Biochemist: The target is ribosome hibernation promoting factor, or possibly one domain of it: MQITIRGHHLSITPAIEENIRDRFTQMTKHIDQVNSMQVKLSKDHQLDKRSKKGSANHIAEAIVRLPGIELFAQASADDMYNAITKLTDKLKRQLDKHRKMQLDYQPMEILAT

The starting binder is an antibody Fv with heavy and light variable domains: VH: EVQLQQSGAELVKPGASVKLSCTASGFDITNYLIHWVKQRPEKGLEWIGRINPDDGDTKYDPKFQDKATITADTSSNTAYLQLSSLTSEDTAVYYCAGSRFYEMGYWGQGTTLTVSS VL: DIQMTQSPASLSASVGETVTITCRASGNIDGWLAWYQQKQGKSPQLLVYNADELQDGVPSRFSGSGSGTQYSLKINSLQPEDFGSYYCQHEDSSPVTFGGGTKLEIK

The predicted pose of the binder on its target:
Amino acid sequence: MQITIRGHHLSITPAIEENIRDRFTQMTKHIDQVNSMQVKLSKDHQLDKRSKKGSANHIAEAIVRLPGIELFAQASADDMYNAITKLTDKLKRQLDKHRKMQLDYQPMEILAT
Amino acid sequence: EVQLQQSGAELVKPGASVKLSCTASGFDITNYLIHWVKQRPEKGLEWIGRINPDDGDTKYDPKFQDKATITADTSSNTAYLQLSSLTSEDTAVYYCAGSRFYEMGYWGQGTTLTVSS
Amino acid sequence: DIQMTQSPASLSASVGETVTITCRASGNIDGWLAWYQQKQGKSPQLLVYNADELQDGVPSRFSGSGSGTQYSLKINSLQPEDFGSYYCQHEDSSPVTFGGGTKLEIK
Repeated sequence: MQITIRGHHLSITPAIEENIRDRFTQMTKHIDQVNSMQVKLSKDHQLDKRSKKGSANHIAEAIVRLPGIELFAQASADDMYNAITKLTDKLKRQLDKHRKMQLDYQPMEILAT
Repeated sequence: EVQLQQSGAELVKPGASVKLSCTASGFDITNYLIHWVKQRPEKGLEWIGRINPDDGDTKYDPKFQDKATITADTSSNTAYLQLSSLTSEDTAVYYCAGSRFYEMGYWGQGTTLTVSS
Repeated sequence: DIQMTQSPASLSASVGETVTITCRASGNIDGWLAWYQQKQGKSPQLLVYNADELQDGVPSRFSGSGSGTQYSLKINSLQPEDFGSYYCQHEDSSPVTFGGGTKLEIK
């Protein structure tokens, strides 16, 4: 399982990297095939002052690639560990929804265009 | 696989409002960021803003903050751009675009808006 | 806000030539830059993302490069279908901005 982690306006510390790897491994533990995962971590510097009302300055984003589908989520918080937690919670809900749709639907209408 | 189908051309009078639509097929818009981009022939591409349909979070270029409102209806798999207090400067082609991060890999066909008295 | 300065604004070249289009950011964007092609009457199409990664289906004669504030799109051995407009775009901060564009015309 390949997890690529890239930072923007912050250093990816060993503690952050370990937290991401642990949480993403737990999130995908019961999934048969995960092709890849890309994680982007960023921190808004000057934009925090301009949009701080109701905004958080730590942003976590990820793409999870499965056979035949790619999932994306974005989350923000005042703390990067909380942003990563929110991110994995969002991705887990999407993964659960995707599995539920595969069980409930035959893929016949997806290809009708 | 991913298609974004935009609403048809609009001809409107100054001072009115308009709501443009962008409907996705072949995917769930809650897995993407949906952007709106303005193009006038002499001005190139201008980013208006984007929505995260999963939680409704929006960001706008400040120049469009009082002009544009971006919304999404996840049940219809559709994003919207509302433009208010229209002037001739709003005459343009408007694109919606889908991204995972911010690189816009999927584009609608564009909607031509003409503001004329 | 990060501003993108794209050059040249227009460029004339012959089929078979190699051209380079540049984009300069007003601040460090850490490689978070995309390139788009727009043919007349069509929607923009993604060519390059993350500064140097080629979108699926884009011919290998296109390549992106750069870091920090300076980025380039290179088109080797121009083909007739390569003429049109090119735009860079950053995603380092909100708002997202595009470069002013480069119109590539046949000589």

Where do they meet?

Structural biologist: Mainly along the target's strands. Numbering is sequential along each chain; I label antibody residues heavy or light, and unlabelled residues are the target's. Heavy Phe101 lies against Gln38, Lys40, Glu61, Ala62, Ile63 and Phe72, while heavy Arg100 pairs with Glu70. Light Trp32 covers Arg6, His8 and Lys40, and heavy Asp55 reaches Lys90 on a helix. All structures and effects here are computed rather than measured, each outcome resting on how a structure prediction model rates the interface.

Biochemist: With that as the parent, what do heavy D54E, light D30S and light N50D do?

Structural biologist: Predicted affinity falls. Heavy Glu54 forms salt bridges with Lys90 and Arg93, and light Asp50 with Arg6, where the old residues made only glancing contacts. Light position 30 loses a faint contact with His8. These apparent net gains don't explain the decline.

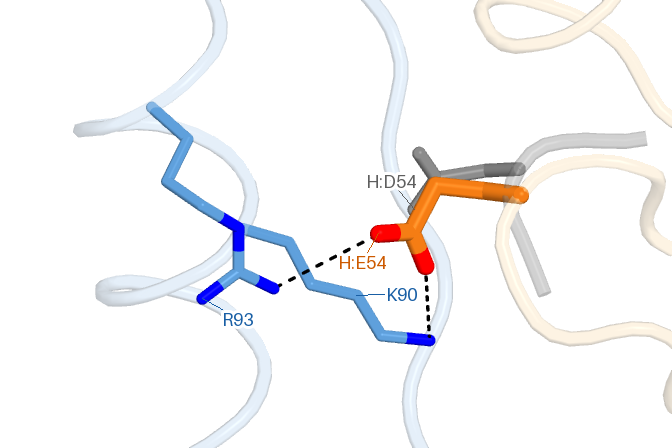
Heavy D54E beside Lys90 and Arg93, with the old side chain gray, the new one orange and target residues blue. Here and below, any dashes link polar atoms that lie close in one sampled model; only those that persist from model to model count as bonds in the text.

Biochemist: What about heavy N31S with light S93G?

Structural biologist: The calculation favors this variant, and it becomes the parent. Heavy Ser31 hydrogen-bonds to Gln94, which the asparagine only grazed. Light Gly93 brushes Ser42, Asp44 and Ile59, where serine had no lasting contact. Either the bond or a more flexible loop could be responsible.

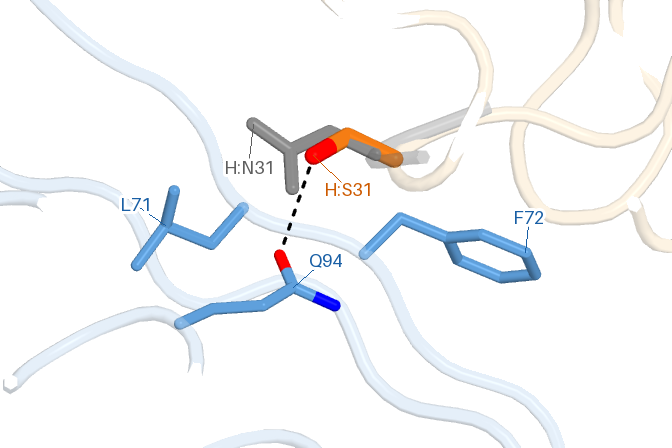
Heavy N31S with target Leu71, Phe72 and Gln94.

Biochemist: And heavy E103Q with light D92Y and G93S?

Structural biologist: It is far less likely to bind, by the model. The parent's light Asp92 rests against His8, and a bulky tyrosine beside a stiffer neighbor may not fit there. That is speculative, since the variant cannot be placed reliably on the target.

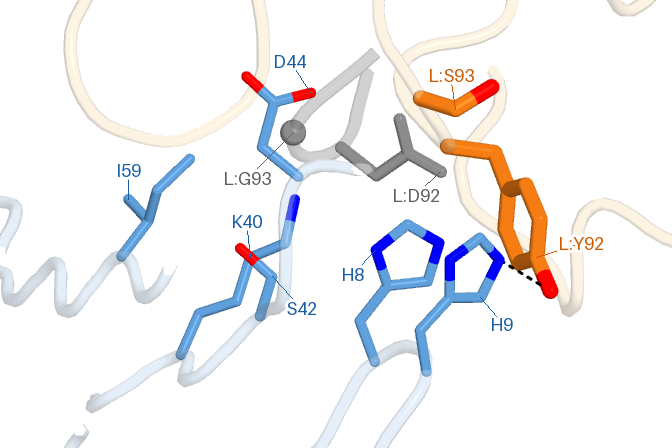
The sites of light D92Y and G93S near target His8, His9, Lys40 and Asp44.

Biochemist: How do heavy G56D, heavy E103Q and light D92G fare?

Structural biologist: Predicted affinity rises, and all three carry forward. Light Gly92 trades packing against His8 for a backbone hydrogen bond to Lys40. Light Asn50 also gains a bond to Arg6, and light His90 to His8. Neither heavy position contacts the target steadily, so glycine letting the loop settle is plausible, though not isolated.

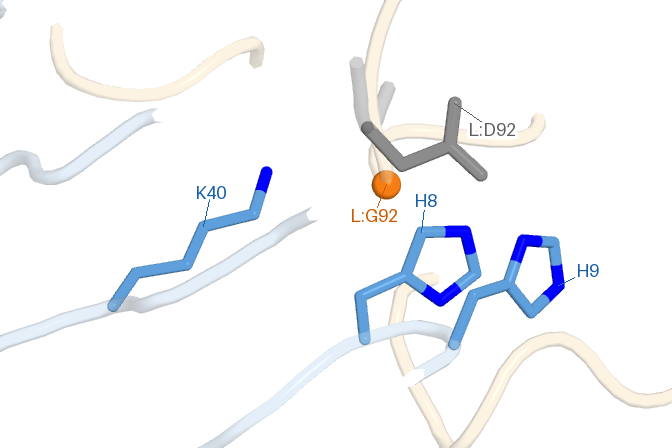
Light D92G with target His8, His9 and Lys40.

Biochemist: What happens with heavy F101Y, light D30Y and light P95Y?

Structural biologist: That makes a much poorer predicted binder. Heavy Tyr101 keeps only Ile63 from phenylalanine's broad footprint, perhaps because its hydroxyl is hard to bury. Light Tyr30 replaces hydrogen bonds to Arg6, His8 and His9 with packing along Gly7 to His9. Light Tyr95 leans on Asp44 and Gln46, evidently without compensating.

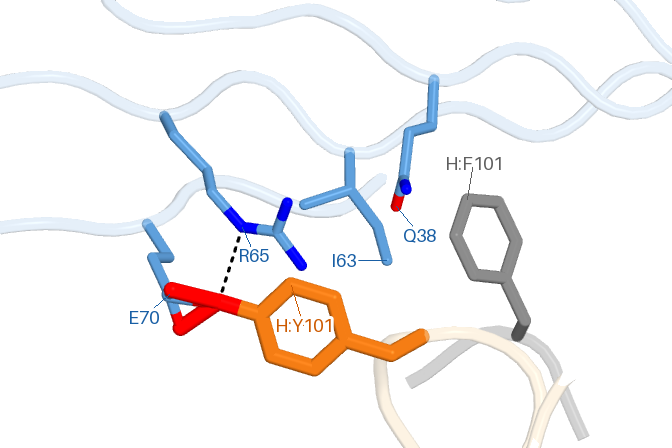
Heavy F101Y near target Gln38, Ile63, Arg65 and Glu70, with the parent overlaid on the new pose.

Biochemist: And heavy Y32R, N52D and F101S?

Structural biologist: Predicted affinity falls sharply. Heavy Ser101 has no stable contact, the antibody shifts, and heavy Arg100 leaves Phe72. Heavy Asp52 swaps a bond to the Gln74 backbone for a salt bridge with Lys90, while heavy Arg32 stays peripheral. Losing the large hydrophobic ring is the likeliest cause.

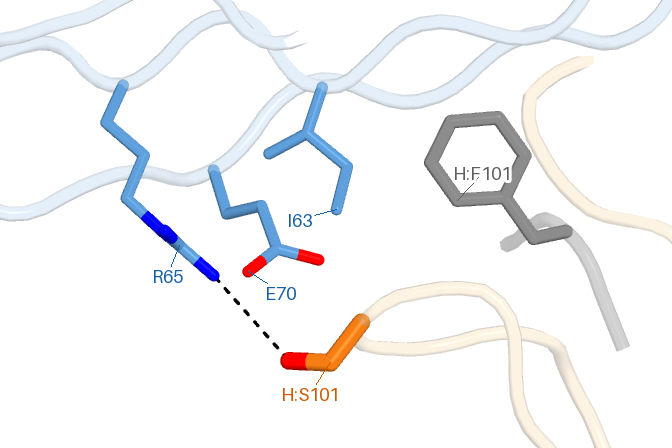
Heavy F101S near target Ile63, Arg65 and Glu70, with the parent overlaid on the new pose.

Biochemist: What of heavy D57G, S99K and R100P?

Structural biologist: The calculation strongly disfavors them and yields no trustworthy complex. In the parent, heavy positions 57 and 99 only skim the target, whereas heavy Arg100 lies against Ile63 and Phe72 and pairs with Glu70. Proline removes that reach and charge, and may distort the loop.

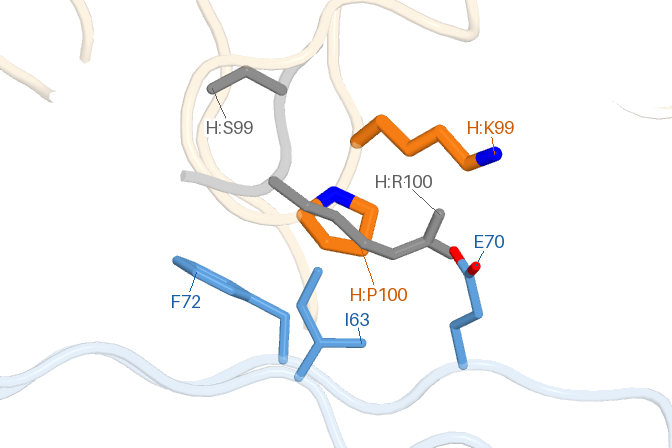
The sites of heavy R100P and S99K beside target Ile63, Glu70 and Phe72.

Biochemist: How about heavy Y32R and L33I with light D52N?

Structural biologist: This is a better predicted binder and the new parent. Heavy Ile33 meets Phe72 and Gln74 as leucine did, heavy position 32 still grazes Phe72, and light position 52 stays out of contact. The gains lie elsewhere: the heavy Phe101 backbone bonds to Lys40 and Glu61, and heavy Tyr102 settles against Glu61. Some contacts go, including heavy Ser31's bond to Gln94, but the central heavy loop may sit better.

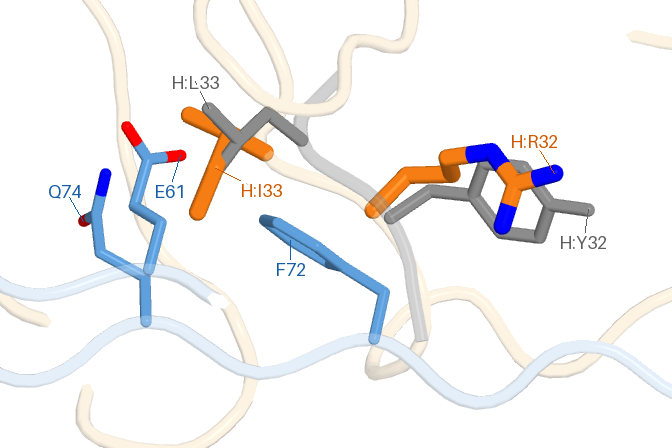
Heavy L33I and Y32R with target Glu61, Phe72 and Gln74.

Biochemist: What comes of heavy Y102R with light N28Y and G93N?

Structural biologist: Binding is less likely, by the model. Heavy Arg102 leaves Glu61 for a salt bridge with Asp44, and heavy Phe101 loses its backbone bonds. Both light positions remain marginal. The new charge pair may come at the expense of the loop's fit.

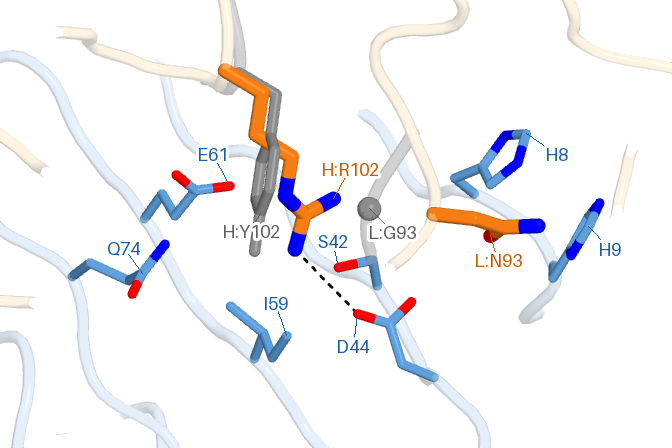
Heavy Y102R and light G93N amid target residues including His8, Asp44 and Glu61.

Biochemist: And heavy N52D with light W32F?

Structural biologist: Predicted affinity drops. Light Phe32 still covers Arg6, His8 and Lys40, but lacks tryptophan's ring NH and loses the bond to the Gly7 backbone. Heavy Asp52 again trades Gln74 for Lys90, while heavy Asp54 switches from Lys90 to Arg93. Heavy Phe101's backbone bonds also disappear. Either mutation could be at fault.

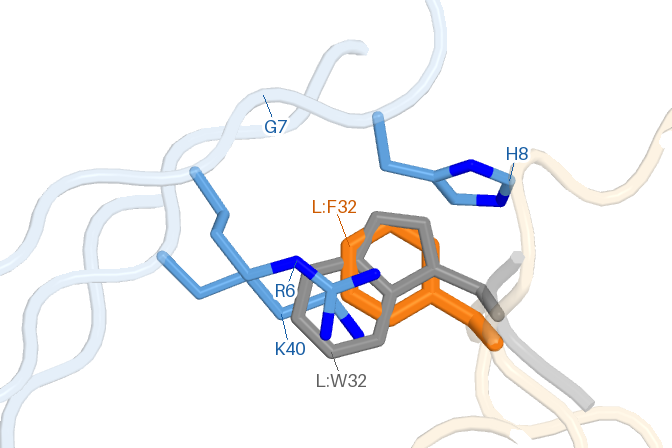
Light W32F with target Arg6, Gly7, His8 and Lys40.

Biochemist: What do heavy Q103P, light G92D and light G93S give?

Structural biologist: A far poorer predicted binder. Light Asp92 gains hydrogen bonds to His8 and His9 but gives up Lys40, and light Ser93 makes only faint contacts. Heavy position 103 remains off the target, yet heavy Arg100 loses Ile63 and heavy Tyr102 loses Glu61. Adding proline and removing glycines may constrain both loops unfavorably.

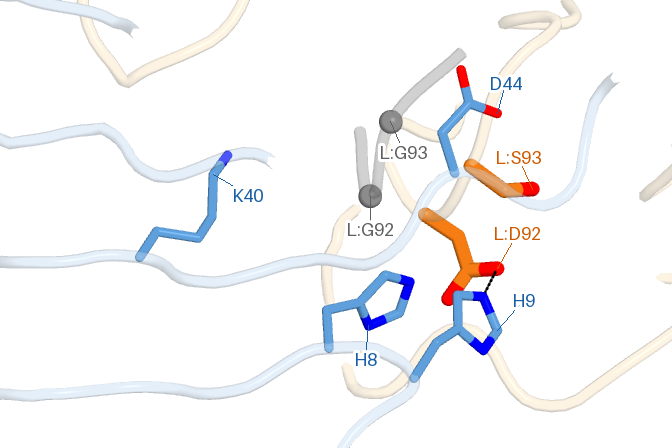
Light G92D and G93S with target His8, His9, Lys40 and Asp44.

Biochemist: How do heavy I33L and Y102F with light P95V compare?

Structural biologist: They are disfavored by the calculation. Heavy Leu33 keeps Phe72 and Gln74, heavy Phe102 keeps Glu61, and light position 95 has no steady contact either way. Light Ser94 now bonds to Asp44 through its side chain instead of its backbone. Such small differences offer no clear explanation.

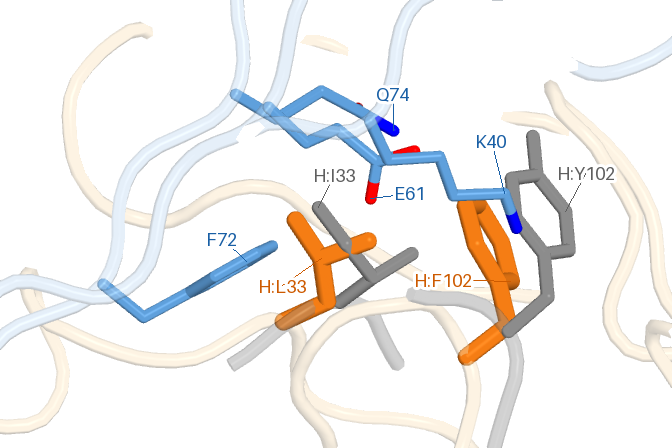
Heavy I33L and Y102F with target Lys40, Glu61, Phe72 and Gln74.

Biochemist: And heavy S31I and R100K with light S94H?

Structural biologist: Predicted affinity declines. Heavy Lys100 preserves arginine's packing and Glu70 salt bridge, and heavy Ile31 adds contact with Leu71 and Gln94. However, light His94 merely rests against Asp44, losing the backbone bond, and heavy Phe101's backbone bonds vanish too. Those losses may outweigh the added packing.

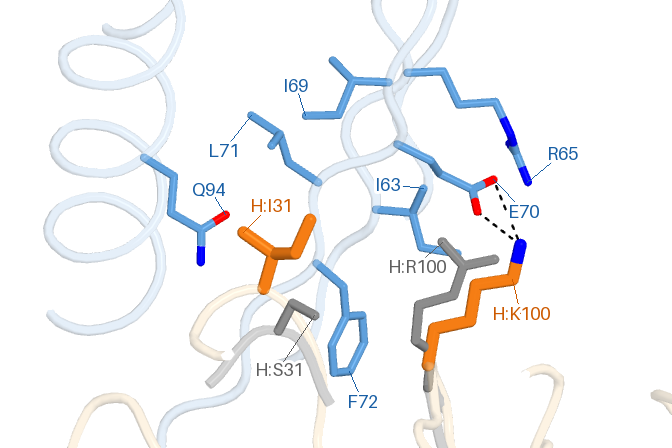
Heavy R100K and S31I amid target residues including Ile63, Glu70, Leu71, Phe72 and Gln94.

Biochemist: What about heavy F101L with light N28K and E91T?

Structural biologist: Predicted affinity is essentially unchanged, so the parent stays. Heavy Leu101 covers less than phenylalanine but still fits against Lys40, Glu61 and Ile63 and keeps the backbone bonds. Light Thr91 retains the backbone bond to Lys40, and light Lys28 remains peripheral. A sizeable hydrophobic side chain apparently suffices at heavy 101, even without a ring.

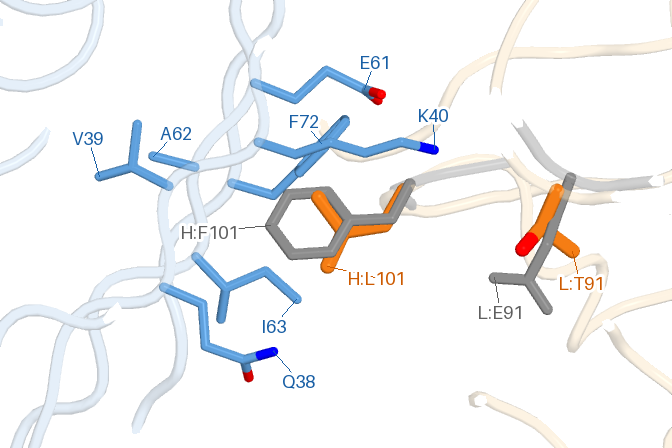
Heavy F101L and light E91T amid target residues including Lys40, Glu61, Ile63 and Phe72.

Biochemist: And light D30T with light S94K?

Structural biologist: The variant is less likely to bind, by the model. Light Thr30 keeps the backbone bond to Arg6 but loses aspartate's bond to His8. Light Lys94 touches Asp44 without forming a salt bridge, and the backbone bond there is gone. Both losses could contribute.

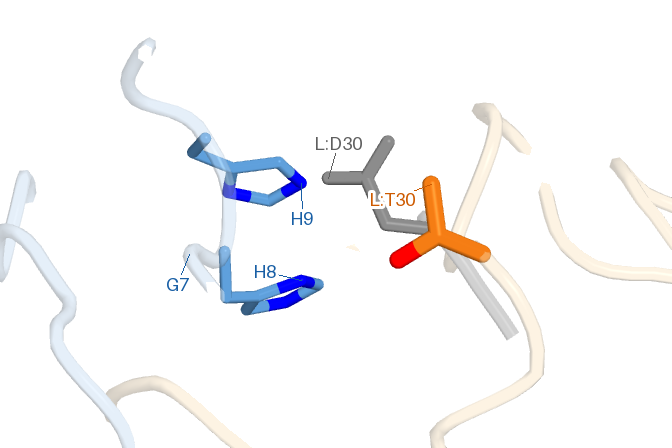
Light D30T with target Gly7, His8 and His9.

Biochemist: What follows from heavy D57H with light W32Q and G92N?

Structural biologist: A steep fall in predicted affinity. Light Gln32 hardly reaches the surface tryptophan covered, and light Asn92 exchanges the Lys40 bond for contact with His8. The antibody shifts: heavy His57 engages Lys53 and Ala56, while heavy Ile33 loses Phe72 and heavy Asp55 loses Lys90. Weaker light-chain anchoring may permit that movement.

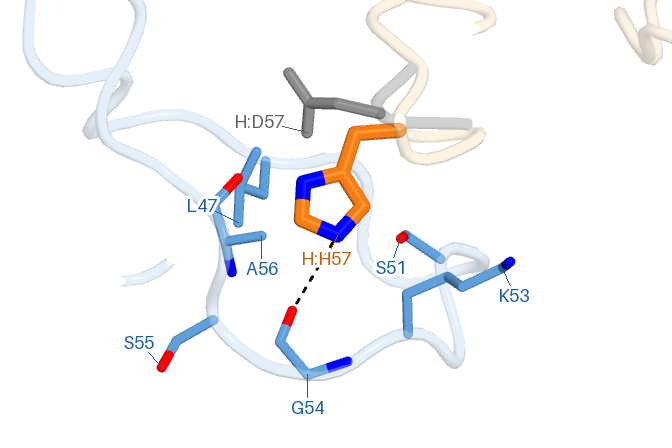
Heavy D57H near target Leu47, Ser51, Lys53 and Ala56, with the parent overlaid on the new pose.

Biochemist: And heavy D54K and F101S with light P95Y?

Structural biologist: This variant is heavily disfavored by the calculation, with no dependable placement to inspect. Heavy Lys54 puts a positive charge where aspartate paired with Lys90, and heavy Ser101 removes the central hydrophobic side chain, so both are suspects. Light Pro95 had no steady contact to lose.

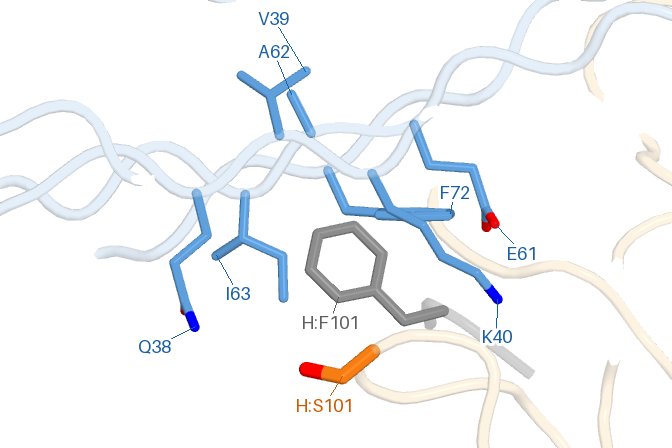
Heavy F101S near target Lys40, Glu61, Ile63 and Phe72, with the variant overlaid on the parent's pose.

Biochemist: Which design is best overall?

Structural biologist: The one carrying heavy N31S, Y32R, L33I, G56D and E103Q with light D52N, D92G and S93G. It is a far better predicted binder than the start, with a confidently modelled interface.

Its sequence is: VH: EVQLQQSGAELVKPGASVKLSCTASGFDITSRIIHWVKQRPEKGLEWIGRINPDDDDTKYDPKFQDKATITADTSSNTAYLQLSSLTSEDTAVYYCAGSRFYQMGYWGQGTTLTVSS VL: DIQMTQSPASLSASVGETVTITCRASGNIDGWLAWYQQKQGKSPQLLVYNANELQDGVPSRFSGSGSGTQYSLKINSLQPEDFGSYYCQHEGGSPVTFGGGTKLEIK

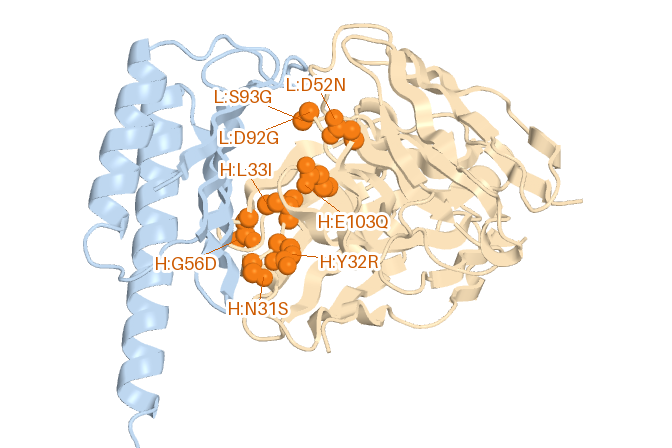
The final complex, with the target pale blue, the binder pale orange and side chains that differ from the start as orange spheres.

Biochemist: So what does this target want from a binder?

Structural biologist: Mutations came in groups, so individual preferences are inferences. The predictions favor phenylalanine or leucine at heavy 101, against Lys40, Glu61 and Ile63, with its backbone hydrogen-bonded. Around it, they favor heavy Arg100 pairing with Glu70, heavy Tyr102 against Glu61, heavy Ile33 over Phe72 and Gln74, and neutral heavy Asn52 bonding to the Gln74 backbone. Heavy Asp54 and Asp55 supply negative charge for Lys90.

On the light chain, they favor tryptophan at 32 across Arg6, His8 and Lys40, aspartate at 30 for His8, glycines at 92 and 93, and a small serine at 94, which appear to let the loop's backbone reach Lys40 and Asp44.

They argue against serine or tyrosine at heavy 101, proline in that loop, smaller side chains at light 32 and larger ones at light 92 to 94. Extra salt bridges repeatedly accompany poorer predicted binders, so the predictions favor preserving central packing and backbone hydrogen bonds over adding charge pairs.